# Side-chain replacements in a nanobody against a Pseudomonas DUF3203 protein

The target was a DUF3203 domain-containing protein from Pseudomonas, or possibly one domain of it: MALWKIVFSRHNNTDVLMLDADSAPDVEQASKALLAHARVHFERQEADIDAQPEQTPAVRLAECYGITLTGIARSE

The starting binder was a nanobody (VHH): QLQLVESGGGLVQAGGSLRLSCTASGSNFRMGWFRQGPGKEREFVAYINVQVGYTRYADSVKGRFTISRDNAKNTLYLQMNSLKSEDTAVYYCAASPGGSPKFSVWGKGTRVTVSS

Here is the predicted structure of the unmutated complex.
């Protein structure tokens, strides 16, 4: 049993993505899951400076969706 | 209420170096440098998002300019090496507060003149 809270901030609001995993996801795993979620649930931002296509999930979250991963915690 | 103050501009010979500073009155993750040359529109120079370690440069300055930030001092830097006469401009510090994708806070600028 392992349900994890991926805590994130978007436009100064806090929200949570729930993720099933056998062990605590690391930042890379959590960021990939959050990016997949964001592509479905949020509109991509029109920004003055677009992110380069080969950037990490964390960079793409921040630059394309205004999303920052702020925590990973086990759900109870 | 975020305020930006640039410094470090001046006269420099072609091939020389300068470092510009921009002191911010508050914390902000997304900052950049823009410039406006004589008779030209303001153009992008360099950008940093310190929260994710992302930087981007205009093609015309890649390899010569480096953007960086001292988070403890809320100070943005632009190290300009191998300066050319085409780099002559007023340089502006800008910020995109609150996670906004648009730059909405601007400094007054600092002048850089590159002589041959």

The modelled site on the target comprised a helical patch (Ala58, Val59, Ala62, Glu63 and Tyr65), loop segments (His11, Asn12, Gln45 to Gln52, Gly66 and Ile67) and the strand residue Thr68. Numbering runs sequentially along each chain and follows no antibody scheme.

Each variant was made from the running best and compared with it. All structures and effects on binding came from computation, not experiment.

## Y47P

The replacement Y47P was predicted to diminish binding and was dropped. Proline removes an aromatic ring and can distort a framework strand, but neither the starting nanobody nor this variant had a reliable pose, so contacts could not explain the result.

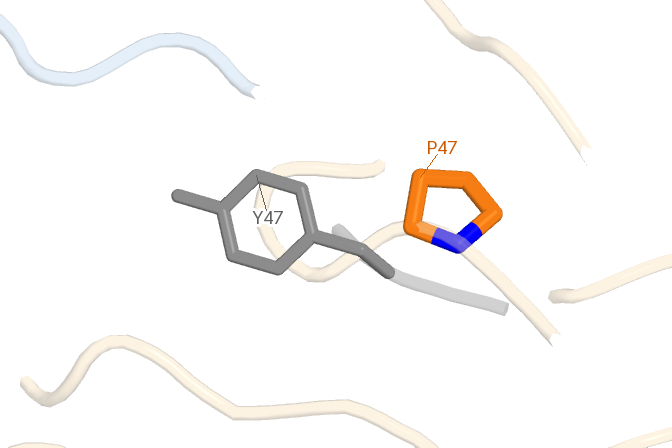
Y47P, with the old binder laid onto the new pose, the old side chain gray and the new orange; target residues, blue in close-ups, are too distant to be drawn here. Dashes in these pictures mark polar contacts in a single prediction; the discussion ignores those that don't recur across predictions.

## R56N

R56N was expected to hurt and was not kept. It exchanged a long, positive side chain at the end of the nanobody's CDR2 region for a short, neutral amide. Both poses were too uncertain to show why that mattered.

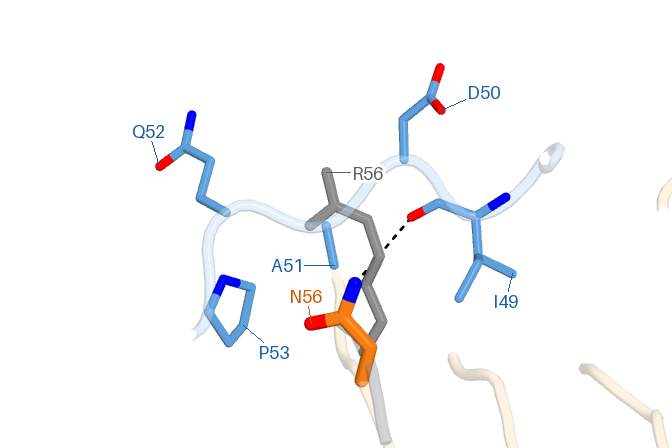
R56N, with target residues Ile49 to Pro53.

## Y54M

With Y54M, in CDR2, the nanobody was less likely to bind, by the model. Methionine is hydrophobic but lacks tyrosine's flat ring and hydroxyl. Without a dependable pose, neither loss could be blamed, and Tyr54 stayed.

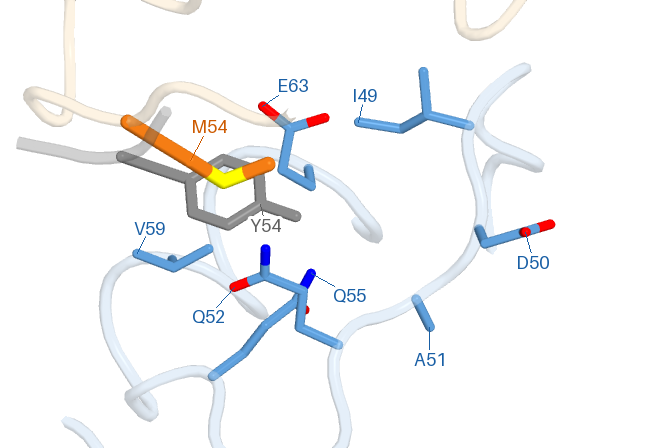
Y54M, with target residues including Ala51, Gln52, Val59 and Glu63.

## R56Y

R56Y was predicted to destabilize the complex. A bulky aromatic group did not substitute for arginine, though the binding geometry remained unresolved. The starting nanobody was still the running best.

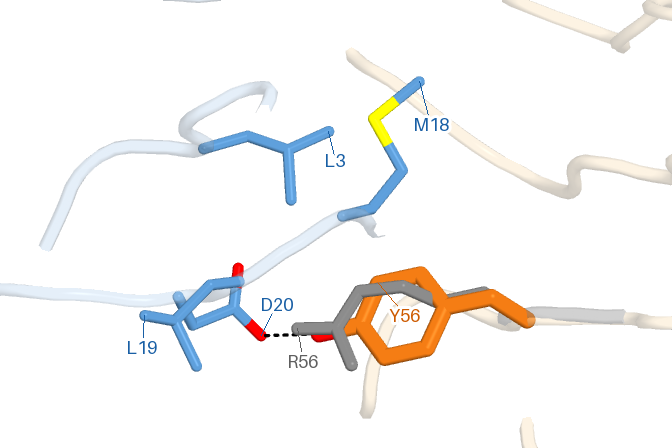
R56Y, with the old binder laid onto the new pose, and target Leu3, Met18, Leu19 and Asp20.

## R30D

Reversing a CDR1 charge with R30D was expected to hurt, and Arg30 was retained. Aspartate might be repelled by the site's acidic residues, but there was no trustworthy pose to support that inference.

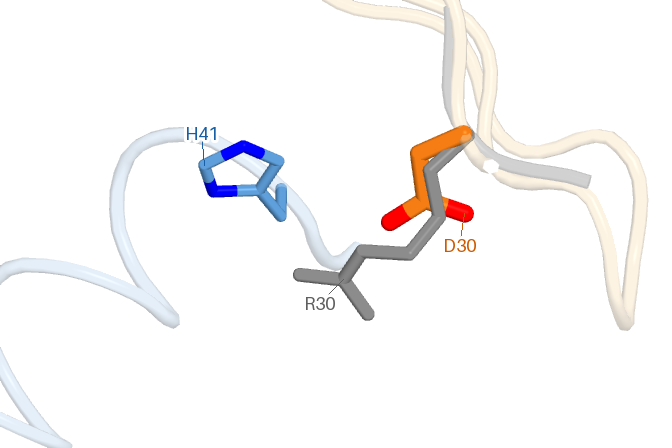
R30D, with the old binder laid onto the new pose, and target His41.

## G98P and P101V

G98P and P101V, made together in CDR3, were predicted to boost binding, and the nanobody now took a well-defined pose. Its Pro98 rested against target Asn12. Its Val101 packed against target Gln45, Ala47 and Glu63 and hydrogen-bonded to Gln45 through its own backbone.

Proline in place of glycine may have stiffened the loop, while valine in place of proline supplied a branched side chain and a free backbone NH. Neither replacement was tested alone, so the credit belonged to the pair. Both were carried forward.

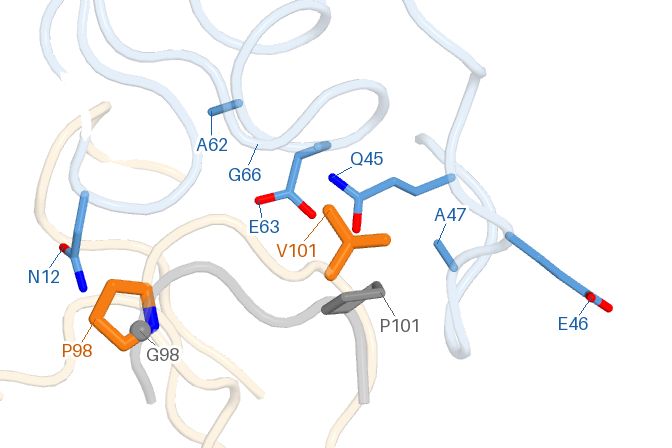
G98P and P101V, with target residues including Asn12, Gln45, Ala47 and Glu63.

## N49F

N49F was predicted to destabilize the complex severely and was discarded. Nanobody Asn49, at the start of CDR2, had hydrogen-bonded to target Glu63; with phenylalanine, the pose became uncertain. The ring cannot donate that bond and probably crowded a space suited to a small polar group.

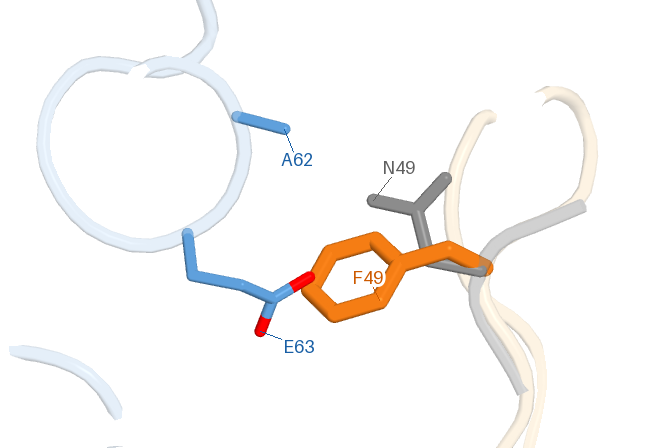
N49F laid onto the earlier design's pose, with target Ala62 and Glu63.

## R30Y and R56N

The variant combining R30Y and R56N was far less likely to bind, by the model. In the running best, nanobody Arg30 formed a salt bridge with target Glu63, while Arg56 lay against target Ile49 and Gln52 and hydrogen-bonded to the backbone of Asp50. The variant could not be placed reliably. Removing positive charge beside an acidic surface was a plausible cause, though the cost could not be divided between the replacements. Both arginines stayed.

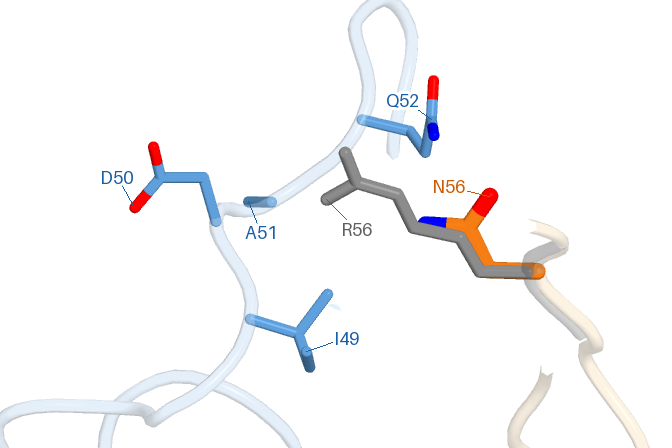
R56N laid onto the earlier design's pose, with target Ile49 to Gln52.

## R56Y alongside Pro98 and Val101

On the new running best, R56Y was expected to hurt greatly and was again rejected. Nanobody Arg56 had engaged target Ile49, Asp50 and Gln52, whereas tyrosine left no clear pose. A rigid ring presumably could not follow this loop as arginine's flexible chain and hydrogen-bonding tip did.

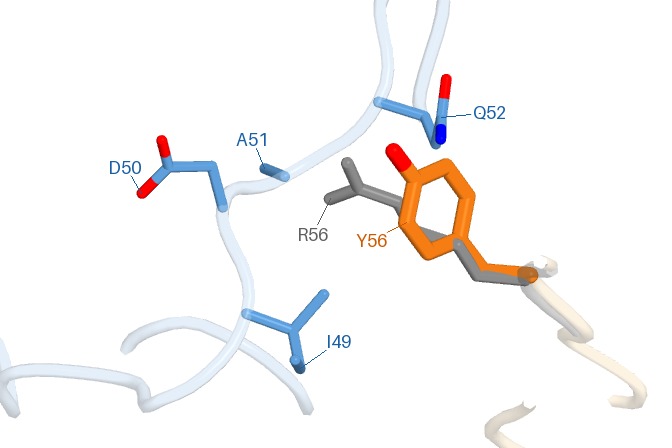
R56Y laid onto the earlier design's pose, with target Ile49 to Gln52.

## S100Y

S100Y, in CDR3, was predicted to stabilize the complex. Nanobody Ser100 had only grazed target Gln45, whereas Tyr100 packed against target His11. The larger, aromatic side chain probably covered surface that serine could not reach. This variant became the running best.

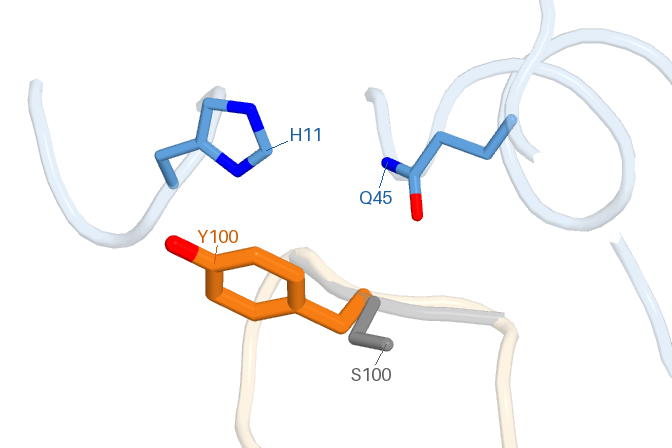
S100Y, with target His11 and Gln45.

## R56G

R56G was predicted to diminish binding sharply and was set aside. Nanobody Arg56 had bonded to the backbone of target Asp50 and leaned on Gln52. Glycine has no side chain for either job, which may explain why the pose lost its definition.

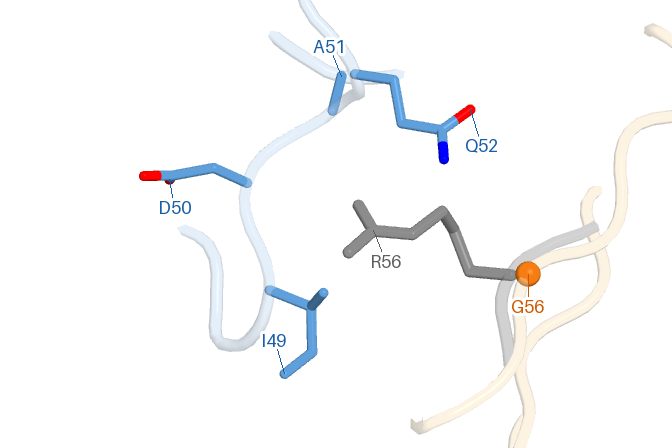
R56G laid onto the earlier design's pose, with target Ile49 to Gln52.

## N28T

The CDR1 replacement N28T was predicted to boost binding greatly and was carried forward. Neither asparagine nor threonine touched the target consistently, so direct contact did not explain the gain.

The changes lay elsewhere. Nanobody Phe29 now packed against target Ala62 and Gly66, and Arg30 gained a hydrogen bond to the backbone of target Ile49. Meanwhile, nanobody Gln51 lost its packing on target Thr68, and Lys102 its salt bridge to target Asp48. Threonine, being β-branched, may have favored a loop shape that presented its neighbors better.

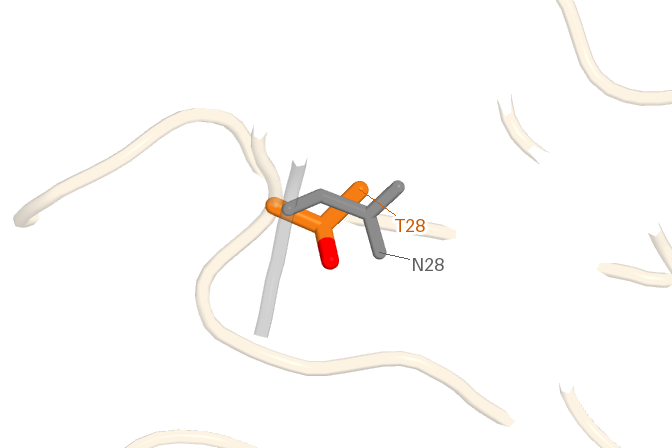
N28T, with no target residue near enough to be drawn.

## R30S

R30S left the nanobody much less likely to bind, by the model. Its Arg30 had linked the target's Glu63 carboxylate and Ile49 backbone, and with serine no dependable pose emerged. Serine is uncharged and was presumably too short to span that gap, so Arg30 was kept.

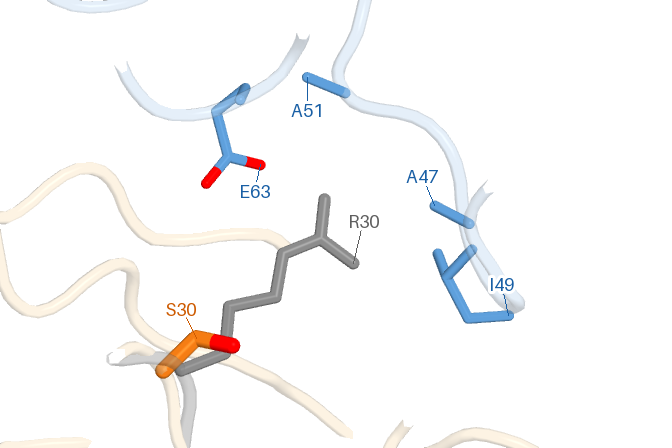
R30S laid onto the earlier design's pose, with target Ala47, Ile49, Ala51 and Glu63.

## Y47I and Y54I

Together, Y47I and Y54I were expected to hurt badly and were not adopted. Nanobody Tyr47 had packed against target Ile49 and Glu63 and hydrogen-bonded to the latter; Ile47 kept only the Ile49 contact. Nanobody Tyr54 had covered target Ala51, Val59 and Glu63 and bonded to the Gln52 backbone; Ile54 reached only Val59. Nanobody Asn49 also stopped packing against target Glu63.

Hydrophobicity alone seemed insufficient without tyrosine's reach and hydroxyl, although the variant did not show which replacement cost more.

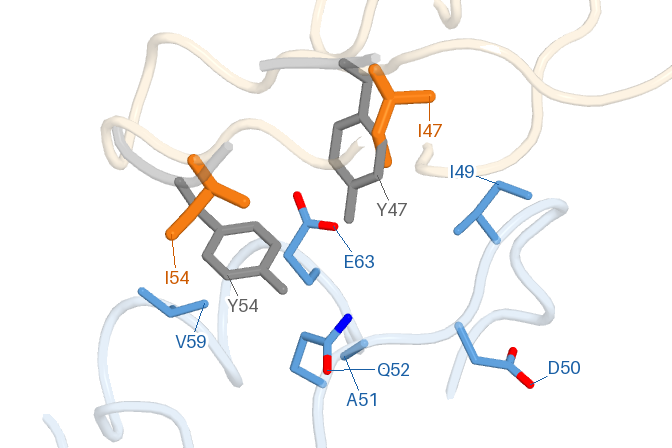
Y47I and Y54I, with target Ile49 to Gln52, Val59 and Glu63.

## Q51G

Q51G left predicted binding essentially unchanged. Nanobody Gln51, in CDR2, had merely brushed target Thr68, and glycine made no lasting contact, so there was apparently little to lose. The running best kept Gln51.

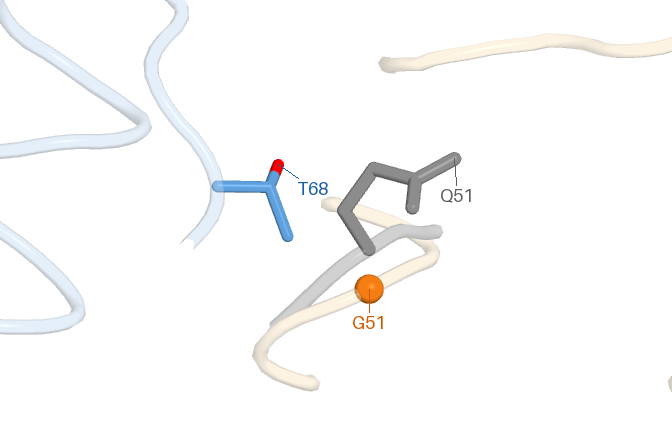
Q51G, with target Thr68.

## Y100F

Y100F was expected neither to help nor to hurt appreciably. Nanobody Phe100 lay against target His11 as tyrosine had, suggesting that the ring did the work and the hydroxyl was dispensable. Tyr100 remained.

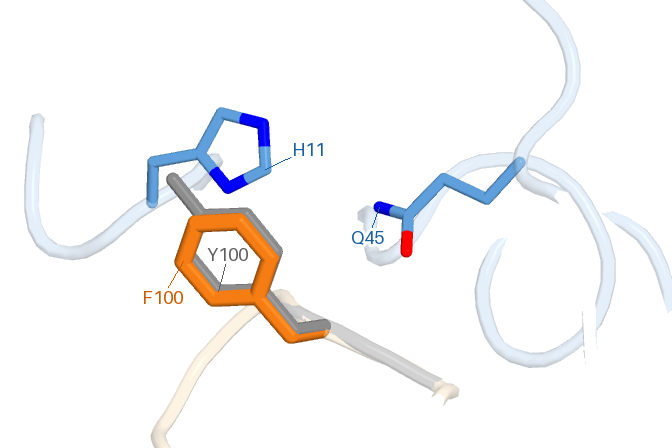
Y100F, with target His11 and Gln45.

## F29A and Y47Q

Pairing F29A with Y47Q was predicted to destabilize the complex strongly. Nanobody Phe29 had sat on target Ala62 and Gly66, small residues that leave room for a ring, while Tyr47 had engaged target Ile49 and Glu63. The variant's pose was unreliable. Lost aromatic packing at either position or both was a likely cause, and neither replacement was kept.

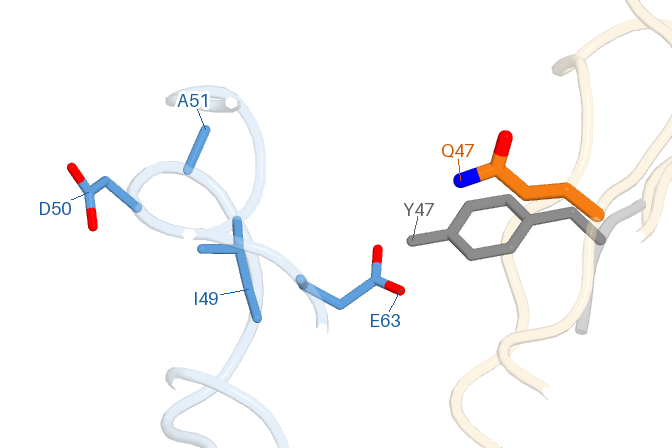
Y47Q, with target Ile49, Asp50, Ala51 and Glu63.

## R56S

R56S was predicted to diminish binding greatly and was rejected. Nanobody Ser56 hydrogen-bonded to target Asp48, but arginine's packing on target Ile49 and Gln52 and its bond to the Asp50 backbone were gone. Nanobody Arg30, Phe44 and Tyr47 also lost their contacts with target Ile49.

Nanobody Tyr54 gained packing on target Ile49 and Gln52 and a hydrogen bond to Gln52, evidently without compensating. Arg56 may therefore have helped hold this target loop against the rest of the binder.

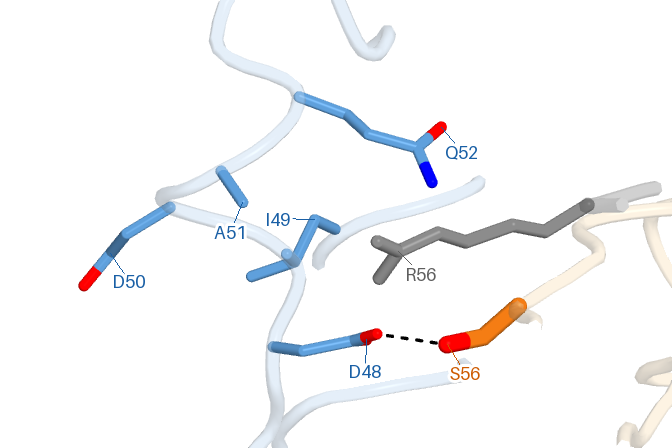
R56S, with target Asp48 to Gln52.

## The final design and what the target wants

The best design overall carried N28T, G98P, S100Y and P101V, and by the model it was far more likely to bind than the start.

Its sequence was: QLQLVESGGGLVQAGGSLRLSCTASGSTFRMGWFRQGPGKEREFVAYINVQVGYTRYADSVKGRFTISRDNAKNTLYLQMNSLKSEDTAVYYCAASPPGYVKFSVWGKGTRVTVSS

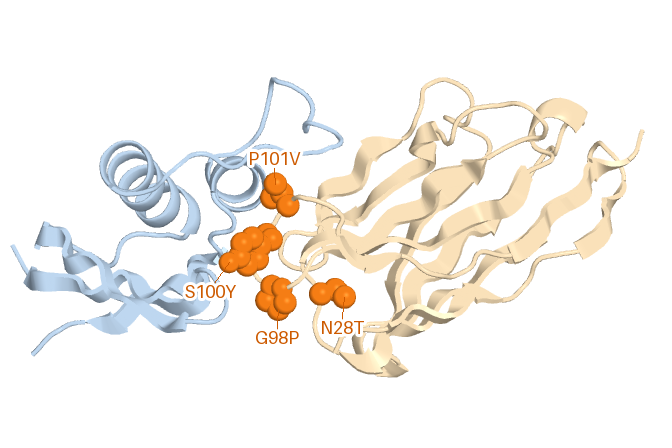
The whole final complex, with the target pale blue, the binder pale orange and side chains that differ from the start as orange spheres.

The predictions favored a binder that surrounded target Glu63 with complementary groups: positive Arg30 and the hydrogen-bond donors Tyr47 and Asn49. Along the target loop from Ile49 to Gln52, they favored long side chains able to bond to its backbone, namely nanobody Arg30, Tyr54 and Arg56, with Phe44 and Tyr47 adding aromatic packing. Nanobody Phe29, Val52 and Tyr54 together covered the nonpolar patch of target Val59, Ala62 and Gly66.

In CDR3, the model preferred Pro98 with Val101, and an aromatic ring at position 100 against target His11. The backbone of nanobody Gly99, Val101 and Phe103 supplied hydrogen bonds to the target's loops. In CDR1, Thr28 was favored, apparently through an indirect effect, while position 51 in CDR2 tolerated losing its side chain.

The predictions argued against replacing Arg30 or Arg56, putting a bulky ring at position 49, or giving up the rings at positions 47 and 54. The same probably held for Phe29, though it was only changed as part of a pair. At the center of this site, they favored side chains that combined close packing with hydrogen bonding.